Side-chain replacements in a nanobody directed at a bacteriocin immunity protein

Target, a bacteriocin immunity protein from Ligilactobacillus equi: MKHEERLAELNNKLGAFYEALDNETAQALVREAYYQINQGSPQANYHAIPQAMQELKRGLGTLSMRRANYLTGQSALLWRELEPYTRQSFLQNIGLARGYFG

Starting binder, a 117-residue nanobody: EVQLVESGGGLVQPGGSLRLSCAASGGTISDNTMGWFRQAPGKEREFVAAIYSRIDLTAYADSVKGRFTISADNSKNTAYLQMNSLKPEDTAVYYCAKESNYGRYDWGQGTLVTVSS

Modelled complex:
């Protein structure tokens, strides 16, 4: 029921974040996450979301290890909105990942 | 709980090579960004190299690019730093780091590299 609404919200946040970045490597990480999340059926997207968001988080972490405070201004604010989607418990609570409670 | 143990440091002449290892326990390096930092006497710790092996992403400090190579062997849960064409200014204690959360790192004990004739 709410899966498509929640996915649309995530996709909108990814798009806004993409546009706020001025680094091609970071933009490529976001584009790859968007691709993984939106390929195929809703069921395929549902299973891909946790892994895609983890890869995005870790990729950005690699860039920030070289330069602390890598994200600034608008990109930092938008990442704060995306960070919860990198947590399995959050994804489960909003219906974008499966929980153990069936 | 993650433990990082560096090894491979030592005394080497300028132009020589060393390979540092960072063996991880209590966590999986393939799921995390791994990095190397170094600290020379009287100086602040500085970034050397980082890798996120799941997507083959690497980053290097400008001072080591082309001379150092970071890699990972996920089957051994070990990250490596291959250091070639070593210079006296590379003398430092080298620390392995693992990013556990954004902006949070677990650190190894360090291994000393001395480049001197």
């Amino acid at each position: 029921m709410k899966h498509e609404e929640r996915l649309a919200e995530l996709n909108n946040k990814l798009g806004a974040f993409y546009e706020a970045l001025d680094n091609e490597t970071a933009q490529a990480l976001v584009r790859e996450a968007y691709y993984q999340i939106n390929q195929g059926s809703p069921q395929a997207n549902y299973h891909a979301i946790p892994q895609a968001m983890q890869e995005l988080k870790r990729g950005l972490g690699t860039l920030s290890m070289r330069r602390a405070n890598y994200l600034t201004g608008q990109s930092a604010l938008l990442w704060r909105e995306l960070e919860p989607y990198t947590r399995q418990s959050f994804l489960q609570n909003i219906g974008l990942a499966r929980g153990y409670f069936g | 709980e993650v433990q990082l143990v560096e090894s491979g440091g030592g005394l080497v002449q300028p132009g020589g090579s060393l390979r540092l290892s960072c063996a991880a326990s209590g966590g999986t390096i393939s799921d995390n960004t791994m990095g190397w930092f170094r600290q020379a006497p009287g100086k602040e710790r500085e970034f050397v190299a980082a890798i996120y092996s799941r997507i083959d992403l690497t980053a290097y400090a400008d001072s080591v690019k082309g001379r150092f190579t970071i890699s990972a062997d996920n089957s051994k849960n070990t990250a490596y730093l291959q250091m070639n064409s070593l210079k006296p200014e590379d003398t430092a204690v080298y620390y392995c780091a693992k990013e556990s959360n954004y902006g949070r790192y677990d650190w190894g004990q360090g291994t000393l590299v001395t480049v001197s004739s």

The site was a helical surface centred on target residues Glu55 to Arg66, which the binder met with all three CDR loops and framework residues Phe37 and Phe47. Every structure and binding effect described here was computed, not measured. Residues are numbered sequentially along each chain, not by an antibody scheme, and all replacements were in the binder.

Trial 1. Thr33Asp, Tyr52Asp, Leu57Tyr and Tyr102Glu were made together. Thr33 had hydrogen-bonded to the target's Thr62 and Arg58 backbone, Tyr52 had rested on its Glu55 and Arg58, Leu57 on its Gly59 and Thr62, and Tyr102 on its Ser64. Carrying these replacements, the binder formed a far weaker predicted interaction than the running best, still the starting design. It could not be placed reliably, so no new contacts could be assigned.

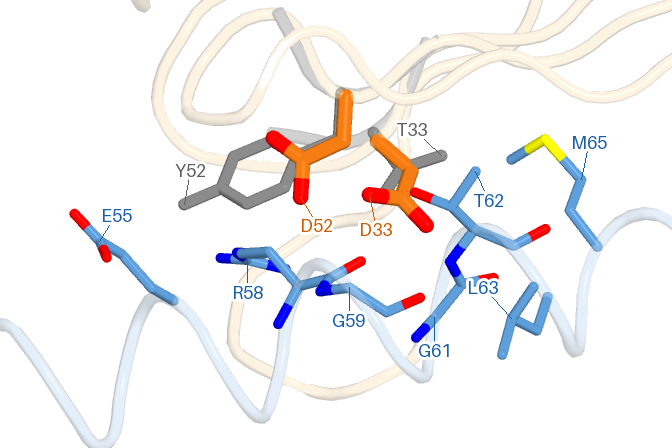
Thr33Asp and Tyr52Asp overlaid on the earlier pose near target Glu55, Arg58 and Thr62, with old side chains gray, new ones orange and target residues blue. Throughout, dashed lines are the polar contacts of just the one model drawn; some don't hold up in repeat predictions, and the text doesn't count them.

Trial 2. Thr33Gln, Gly35Gln, Arg54Lys and Tyr102Thr revisited two positions and added Gly35, which grazed target Met65, and Arg54, which lay against target Glu55. Relative to the running best, predicted binding deteriorated sharply. The pose was uncertain, although the two glutamines may have crowded the interface.

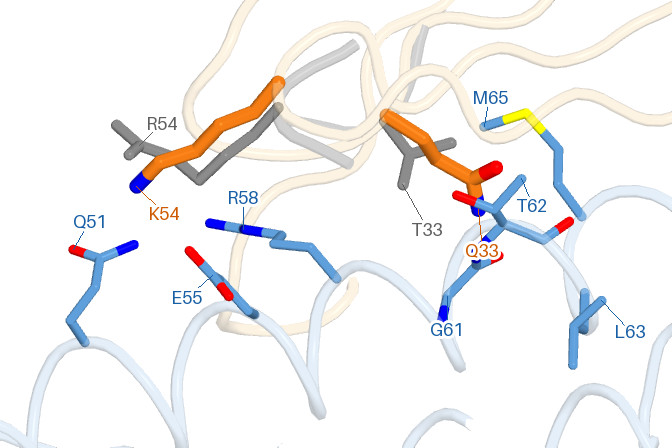
Thr33Gln and Arg54Lys overlaid on the earlier pose near target Glu55, Arg58 and Thr62.

Trial 3. Thr33Ser, Leu57Gly, Tyr102Phe and Tyr105Thr trimmed four side chains that together covered the target's Gly59, Thr62, Ser64 and Met65. Owing to this set, the modelled complex weakened greatly. No dependable pose emerged; lost packing surface was a plausible cause.

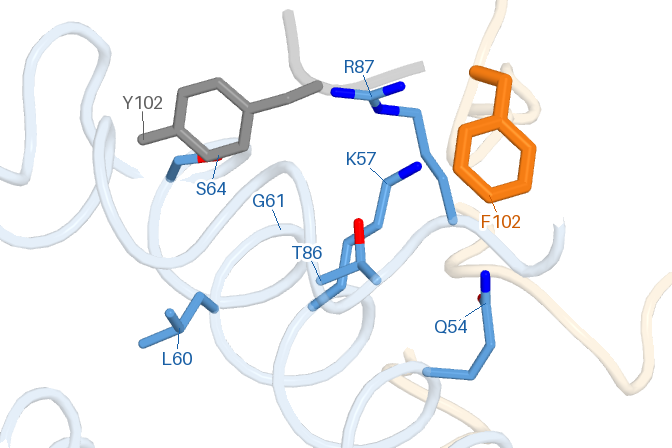
Tyr102Phe overlaid on the earlier pose near target Lys57, Gly61 and Ser64.

Trial 4. Gly35Arg, beside target Met65, accompanied Tyr52Phe, Ser100Ala and Tyr102Phe. The last three removed hydroxyls from residues touching target Glu55, Arg58 or Ser64, Ser100 only marginally. For this variant, the interface was predicted to bind far worse. With the pose unresolved, added bulk and missing hydroxyls could not be told apart as causes.

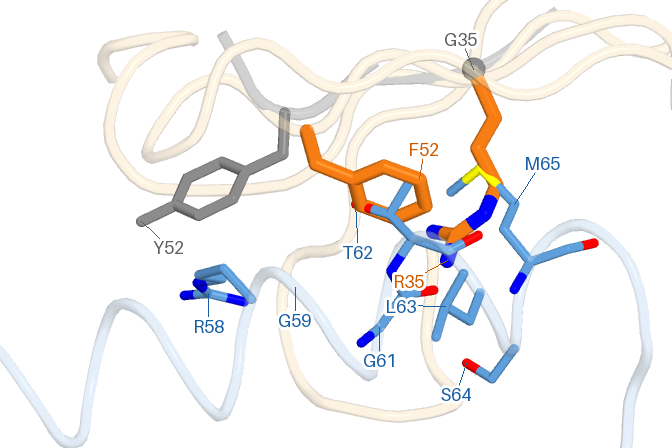
Tyr52Phe and Gly35Arg overlaid on the earlier pose near target Arg58, Thr62 and Met65.

Trial 5. Leu57Phe and Tyr105Arg changed the residues lying on target Gly59 and Thr62 and on target Met65, respectively. Applied to this binder, they yielded looser predicted binding. The geometry was doubtful, but arginine may have covered methionine less well than an aromatic ring.

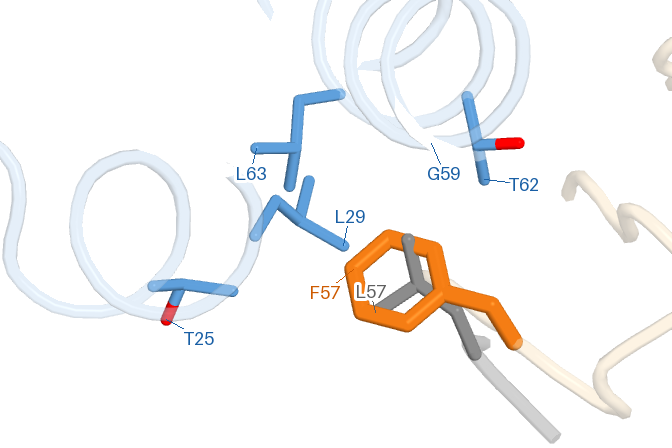
Leu57Phe near target Leu29, Gly59 and Thr62.

Trial 6. Tyr52His and Tyr102Lys replaced the rings on target Glu55, Arg58 and Ser64, while Ala59Phe and Ser100Asn enlarged residues that brushed target Arg66 and Arg58. With all four, the predicted interaction was far weaker than that of the running best. There were no trustworthy contacts to explain why.

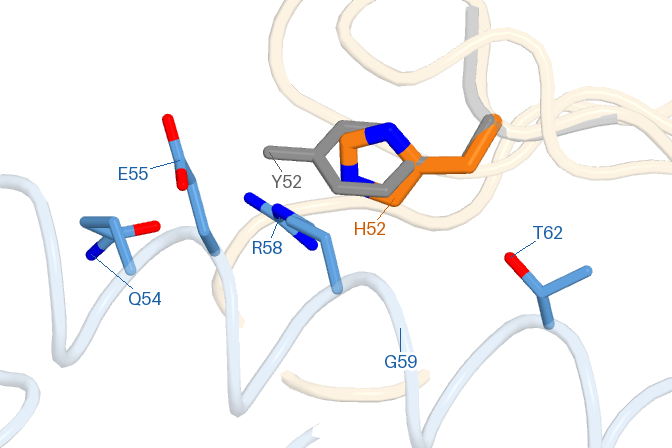
Tyr52His overlaid on the earlier pose near target Glu55, Arg58 and Thr62.

Trial 7. Ala50Ser added a hydroxyl to a small CDR2 residue nestled against target Met65. Predicted binding deteriorated greatly, and the binder's position became uncertain. Burying a hydroxyl can be costly, but no contacts confirmed that explanation.

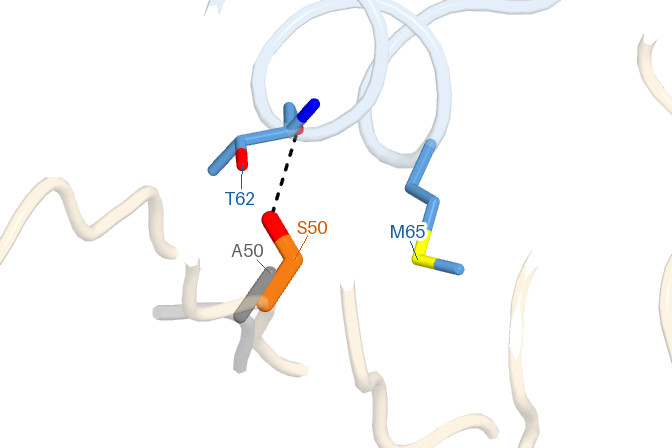
Ala50Ser near target Thr62 and Met65.

Trial 8. Ala50Lys lengthened that same neighbour of target Met65, and Leu57Ala shortened the side chain over target Gly59 and Thr62. Owing to the pair, the modelled complex weakened markedly. No clear pose was found; a charge in a confined space or the lost leucine packing could have been responsible.

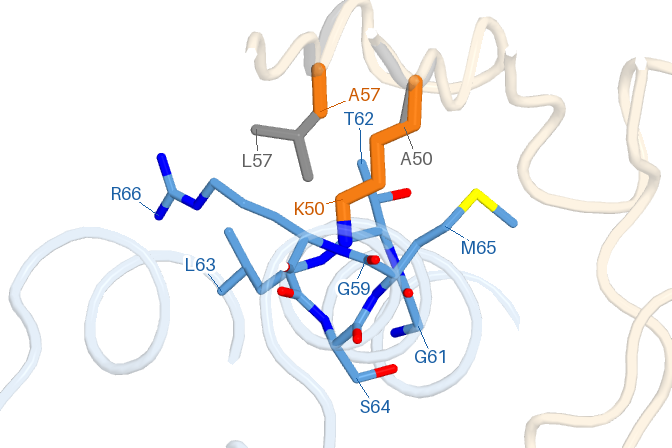
Ala50Lys and Leu57Ala overlaid on the earlier pose near target Gly59, Thr62 and Met65.

Trial 9. Ile55Leu and Leu57Ile shifted the branch points of residues touching target Glu55 and target Gly59 and Thr62, respectively. This variant was predicted to bind far worse and had no reliable placement. Since size and greasiness were preserved, shape probably mattered at one or both positions.

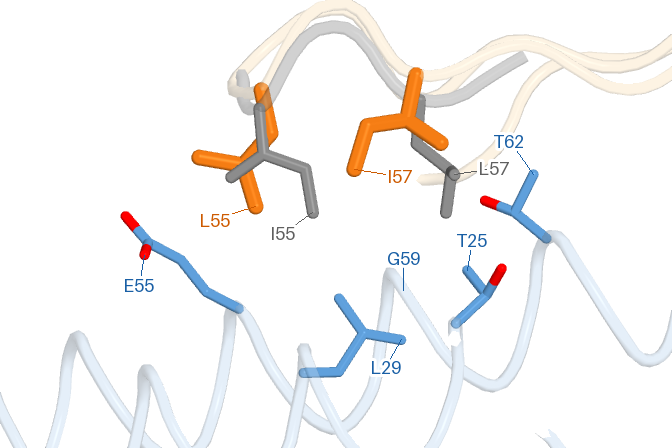
Leu57Ile and Ile55Leu overlaid on the earlier pose near target Glu55, Gly59 and Thr62.

Trial 10. Asn101Asp put a negative charge on a CDR3 residue that had only skimmed target Lys57. It yielded a tighter predicted binder, which became the running best. Asp101 formed salt bridges with target Lys57 and Arg87, apparently outweighing its proximity to target Glu83. Binder Tyr60 gained a backbone hydrogen bond to target Arg66 and Tyr102 reached target Lys57, while Asn32 lost its bond to target Arg58.

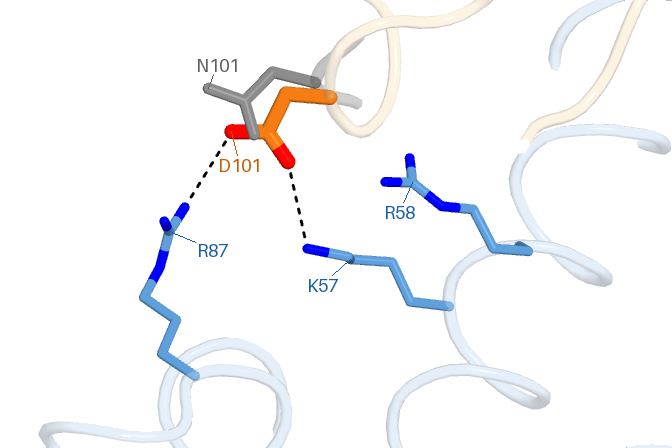
Asn101Asp near target Lys57, Arg58 and Arg87.

Trial 11. Ala50Ser, against target Met65, was tried again with Asp101 present. The predicted interaction was weaker than that of the running best. Ser50 kept the methionine contact and hydrogen-bonded to the target's Thr62 backbone, but binder Ala59 lost touch with target Arg66, and Tyr102 with target Lys57. The new bond apparently did not repay its costs in this setting.

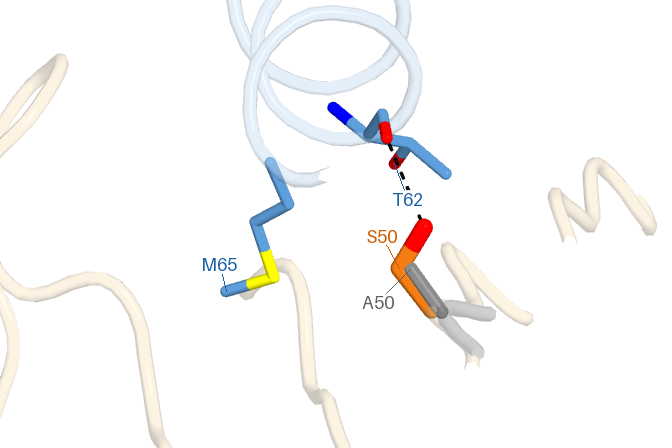
Ala50Ser near target Thr62 and Met65.

Trial 12. Glu99Gln neutralized a residue that lay on target Gly61 and, in the running best, formed a salt bridge with target Arg58. Predicted binding deteriorated sharply. Gln99 hydrogen-bonded to the target's Ser64 and Gly61 backbone and touched its Met65, but the salt bridge vanished and binder Tyr102 withdrew from target Lys57, Leu60 and Gly61. In this background, those losses probably dominated.

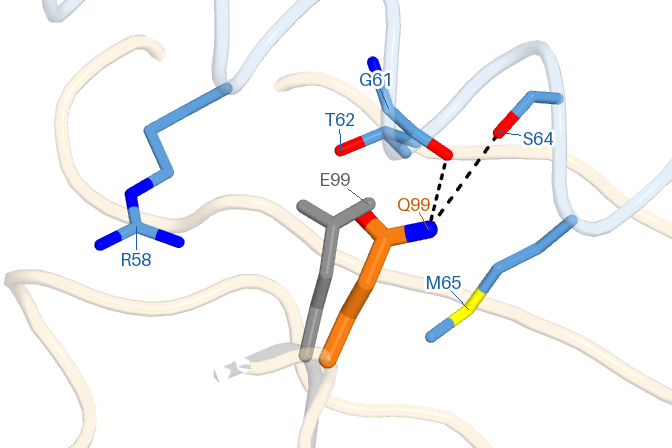
Glu99Gln near target Arg58, Gly61 and Ser64.

Trial 13. Thr33Ser, Ala50Ser, Ala59Ile and Glu99Gln were combined. The old residues had contacted, respectively, the target's Arg58, Thr62 and Met65; its Met65; its Arg66; and its Arg58 and Gly61. Owing to the four, the modelled complex strengthened, and all were carried forward. Ser33 hydrogen-bonded to the target's Arg58 and Thr62 backbones and its Thr62 side chain, Ser50 and Gln99 repeated their hydrogen bonds from trials 11 and 12, and Ile59 lay across target Leu63 and Arg66. Salt bridges from binder Asp62 to target Arg66 and from Asp101 to target Lys57 were lost. Two replacements that had been unfavourable alone thus belonged to a favourable set, perhaps because the changes let the loops settle together; none could be credited individually.

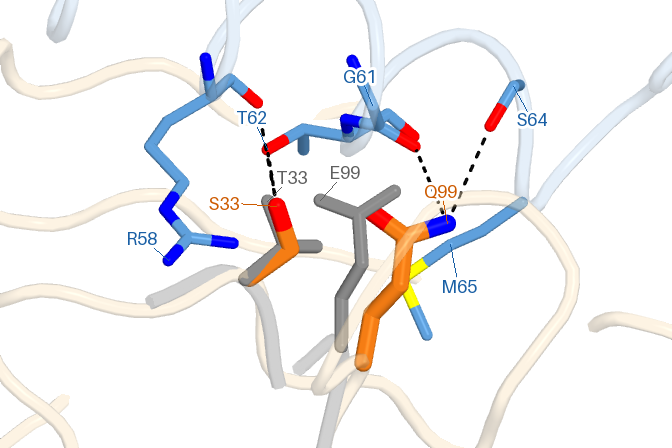
Thr33Ser and Glu99Gln near target Arg58, Gly61, Thr62 and Ser64.

Trial 14. Ser33Pro removed the hydroxyl from a residue bonded to target Arg58 and Thr62. Tyr102Glu removed a ring that touched target Ser64 and hydrogen-bonded to the target's Ala68 backbone. This variant was predicted to bind better and became the running best. Pro33 fitted against target Arg58, Gly61 and Thr62, whereas Glu102 made no lasting contact. Binder Asp101 gained a backbone hydrogen bond to target Lys57 and a salt bridge with target Arg58. Proline may have stiffened CDR1 while CDR3 readjusted, but the two effects were not separated.

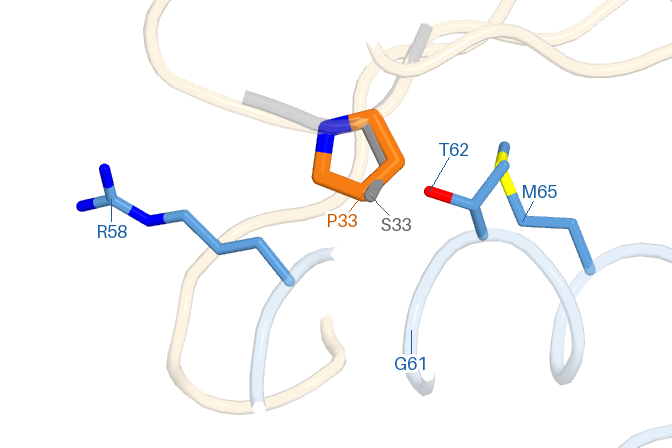
Ser33Pro near target Arg58, Gly61 and Thr62.

Trial 15. Ile51Val, Leu57Ile, Ile59Pro and Asp101Glu were introduced. Ile51 had grazed target Thr62, Leu57 and Ile59 had covered the target's Leu29, Gly59, Thr62, Leu63 and Arg66, and Asp101 had held its Lys57 and Arg58. The set yielded a far looser predicted binder with no well-defined pose. Proline may have distorted the strand leaving CDR2, though any of the four could have contributed.

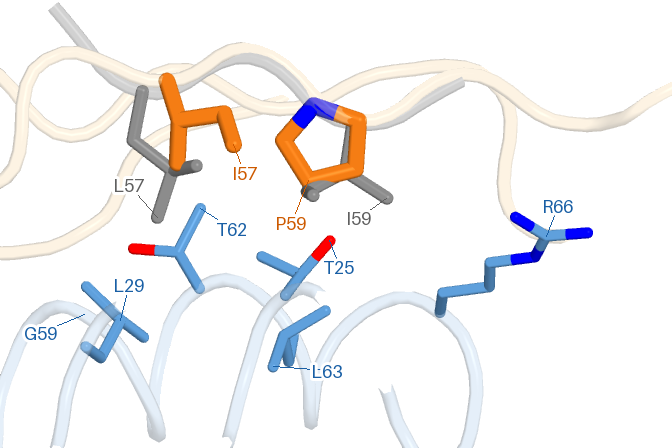
Ile59Pro and Leu57Ile overlaid on the earlier pose near target Leu29, Thr62, Leu63 and Arg66.

Trial 16. Gly35Arg was tested alone, at the glycine just touching target Met65. Carrying it, the binder formed a far weaker predicted interaction than the running best. It adopted a different pose, with Arg35 hydrogen-bonded to target Asn38. Consistent with trials 2 and 4, the original site probably lacked room for a long side chain here.

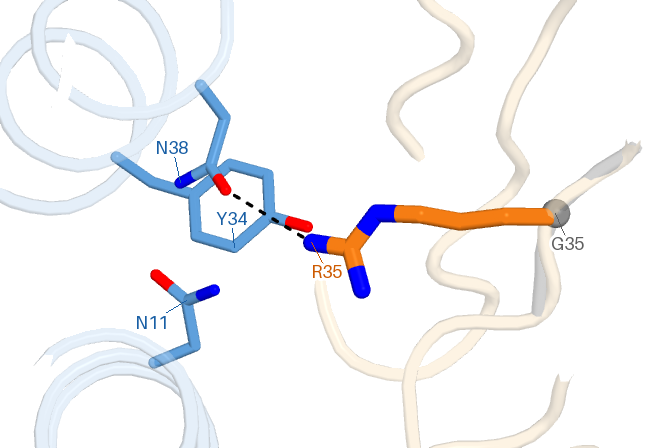
Gly35Arg near target Asn11, Tyr34 and Asn38, with the old binder overlaid on the new pose.

Trial 17. Gln99Leu and Asp101Ala replaced the amide bonded to target Gly61 and Ser64 and the carboxylate paired with target Arg58. Predicted binding deteriorated. Leu99 still touched target Gly61 and Met65, and Ala101 kept the backbone bond to target Lys57. The missing side-chain hydrogen bonds and salt bridge were the likely cause.

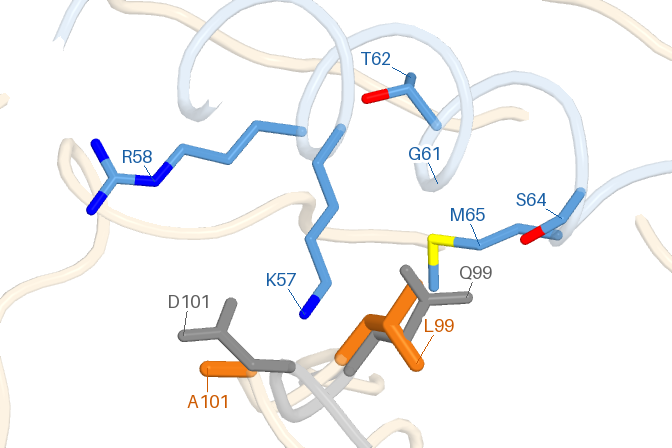
Gln99Leu and Asp101Ala near target Lys57, Arg58, Gly61 and Ser64.

Trial 18. Ile55Gln and Leu57Tyr changed the aliphatic residues on target Glu55 and on target Leu29, Gly59 and Thr62. Owing to the pair, the modelled complex weakened greatly. Gln55 and binder Tyr52 both hydrogen-bonded to target Glu55, and Tyr57 extended to target Thr25, while Gln99 lost target Met65. These mostly added contacts did not explain the decline.

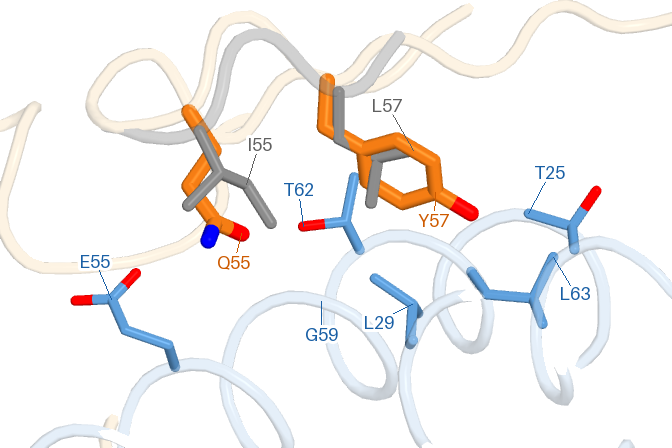
Leu57Tyr and Ile55Gln near target Thr25, Leu29, Glu55 and Thr62.

The best design overall came from trial 14 and differed from the start by Thr33Pro, Ala50Ser, Ala59Ile, Glu99Gln, Asn101Asp and Tyr102Glu. It was predicted to bind far better than the start, with a confidently modelled interface.

Final binder: EVQLVESGGGLVQPGGSLRLSCAASGGTISDNPMGWFRQAPGKEREFVASIYSRIDLTIYADSVKGRFTISADNSKNTAYLQMNSLKPEDTAVYYCAKQSDEGRYDWGQGTLVTVSS

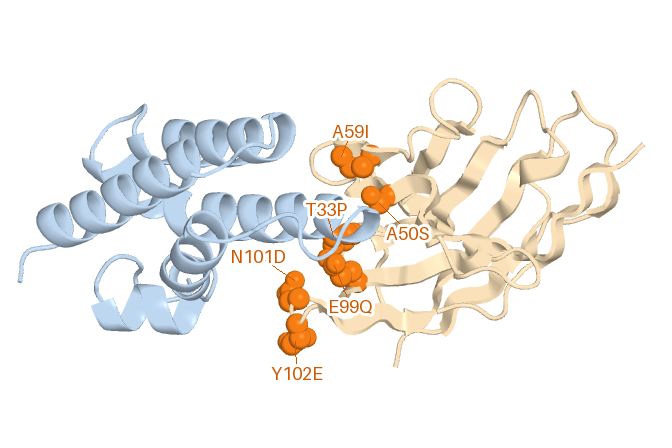
The whole final complex, with the target pale blue, the binder pale orange and side chains differing from the start as orange spheres.

Against this target, the predictions favoured an acidic residue at binder position 101, facing the target's basic Lys57 and Arg58; this was the only gain traced to a single replacement. They also favoured close nonpolar packing, with binder Pro33 and Tyr52 on target Arg58 and Thr62, Leu57 and Ile59 across target Leu29, Gly59 and Leu63, and Phe37, Phe47 and Tyr105 around target Met65. Binder Ser50 and Gln99 supplied hydrogen bonds to the target helix, but were favoured only within a combination. The changes to avoid were a long side chain at binder position 35 and nonpolar residues at both 99 and 101. Every variant altering binder Tyr52, Ile55, Leu57 or Tyr105 also fared worse in prediction, although none of these positions was tested alone.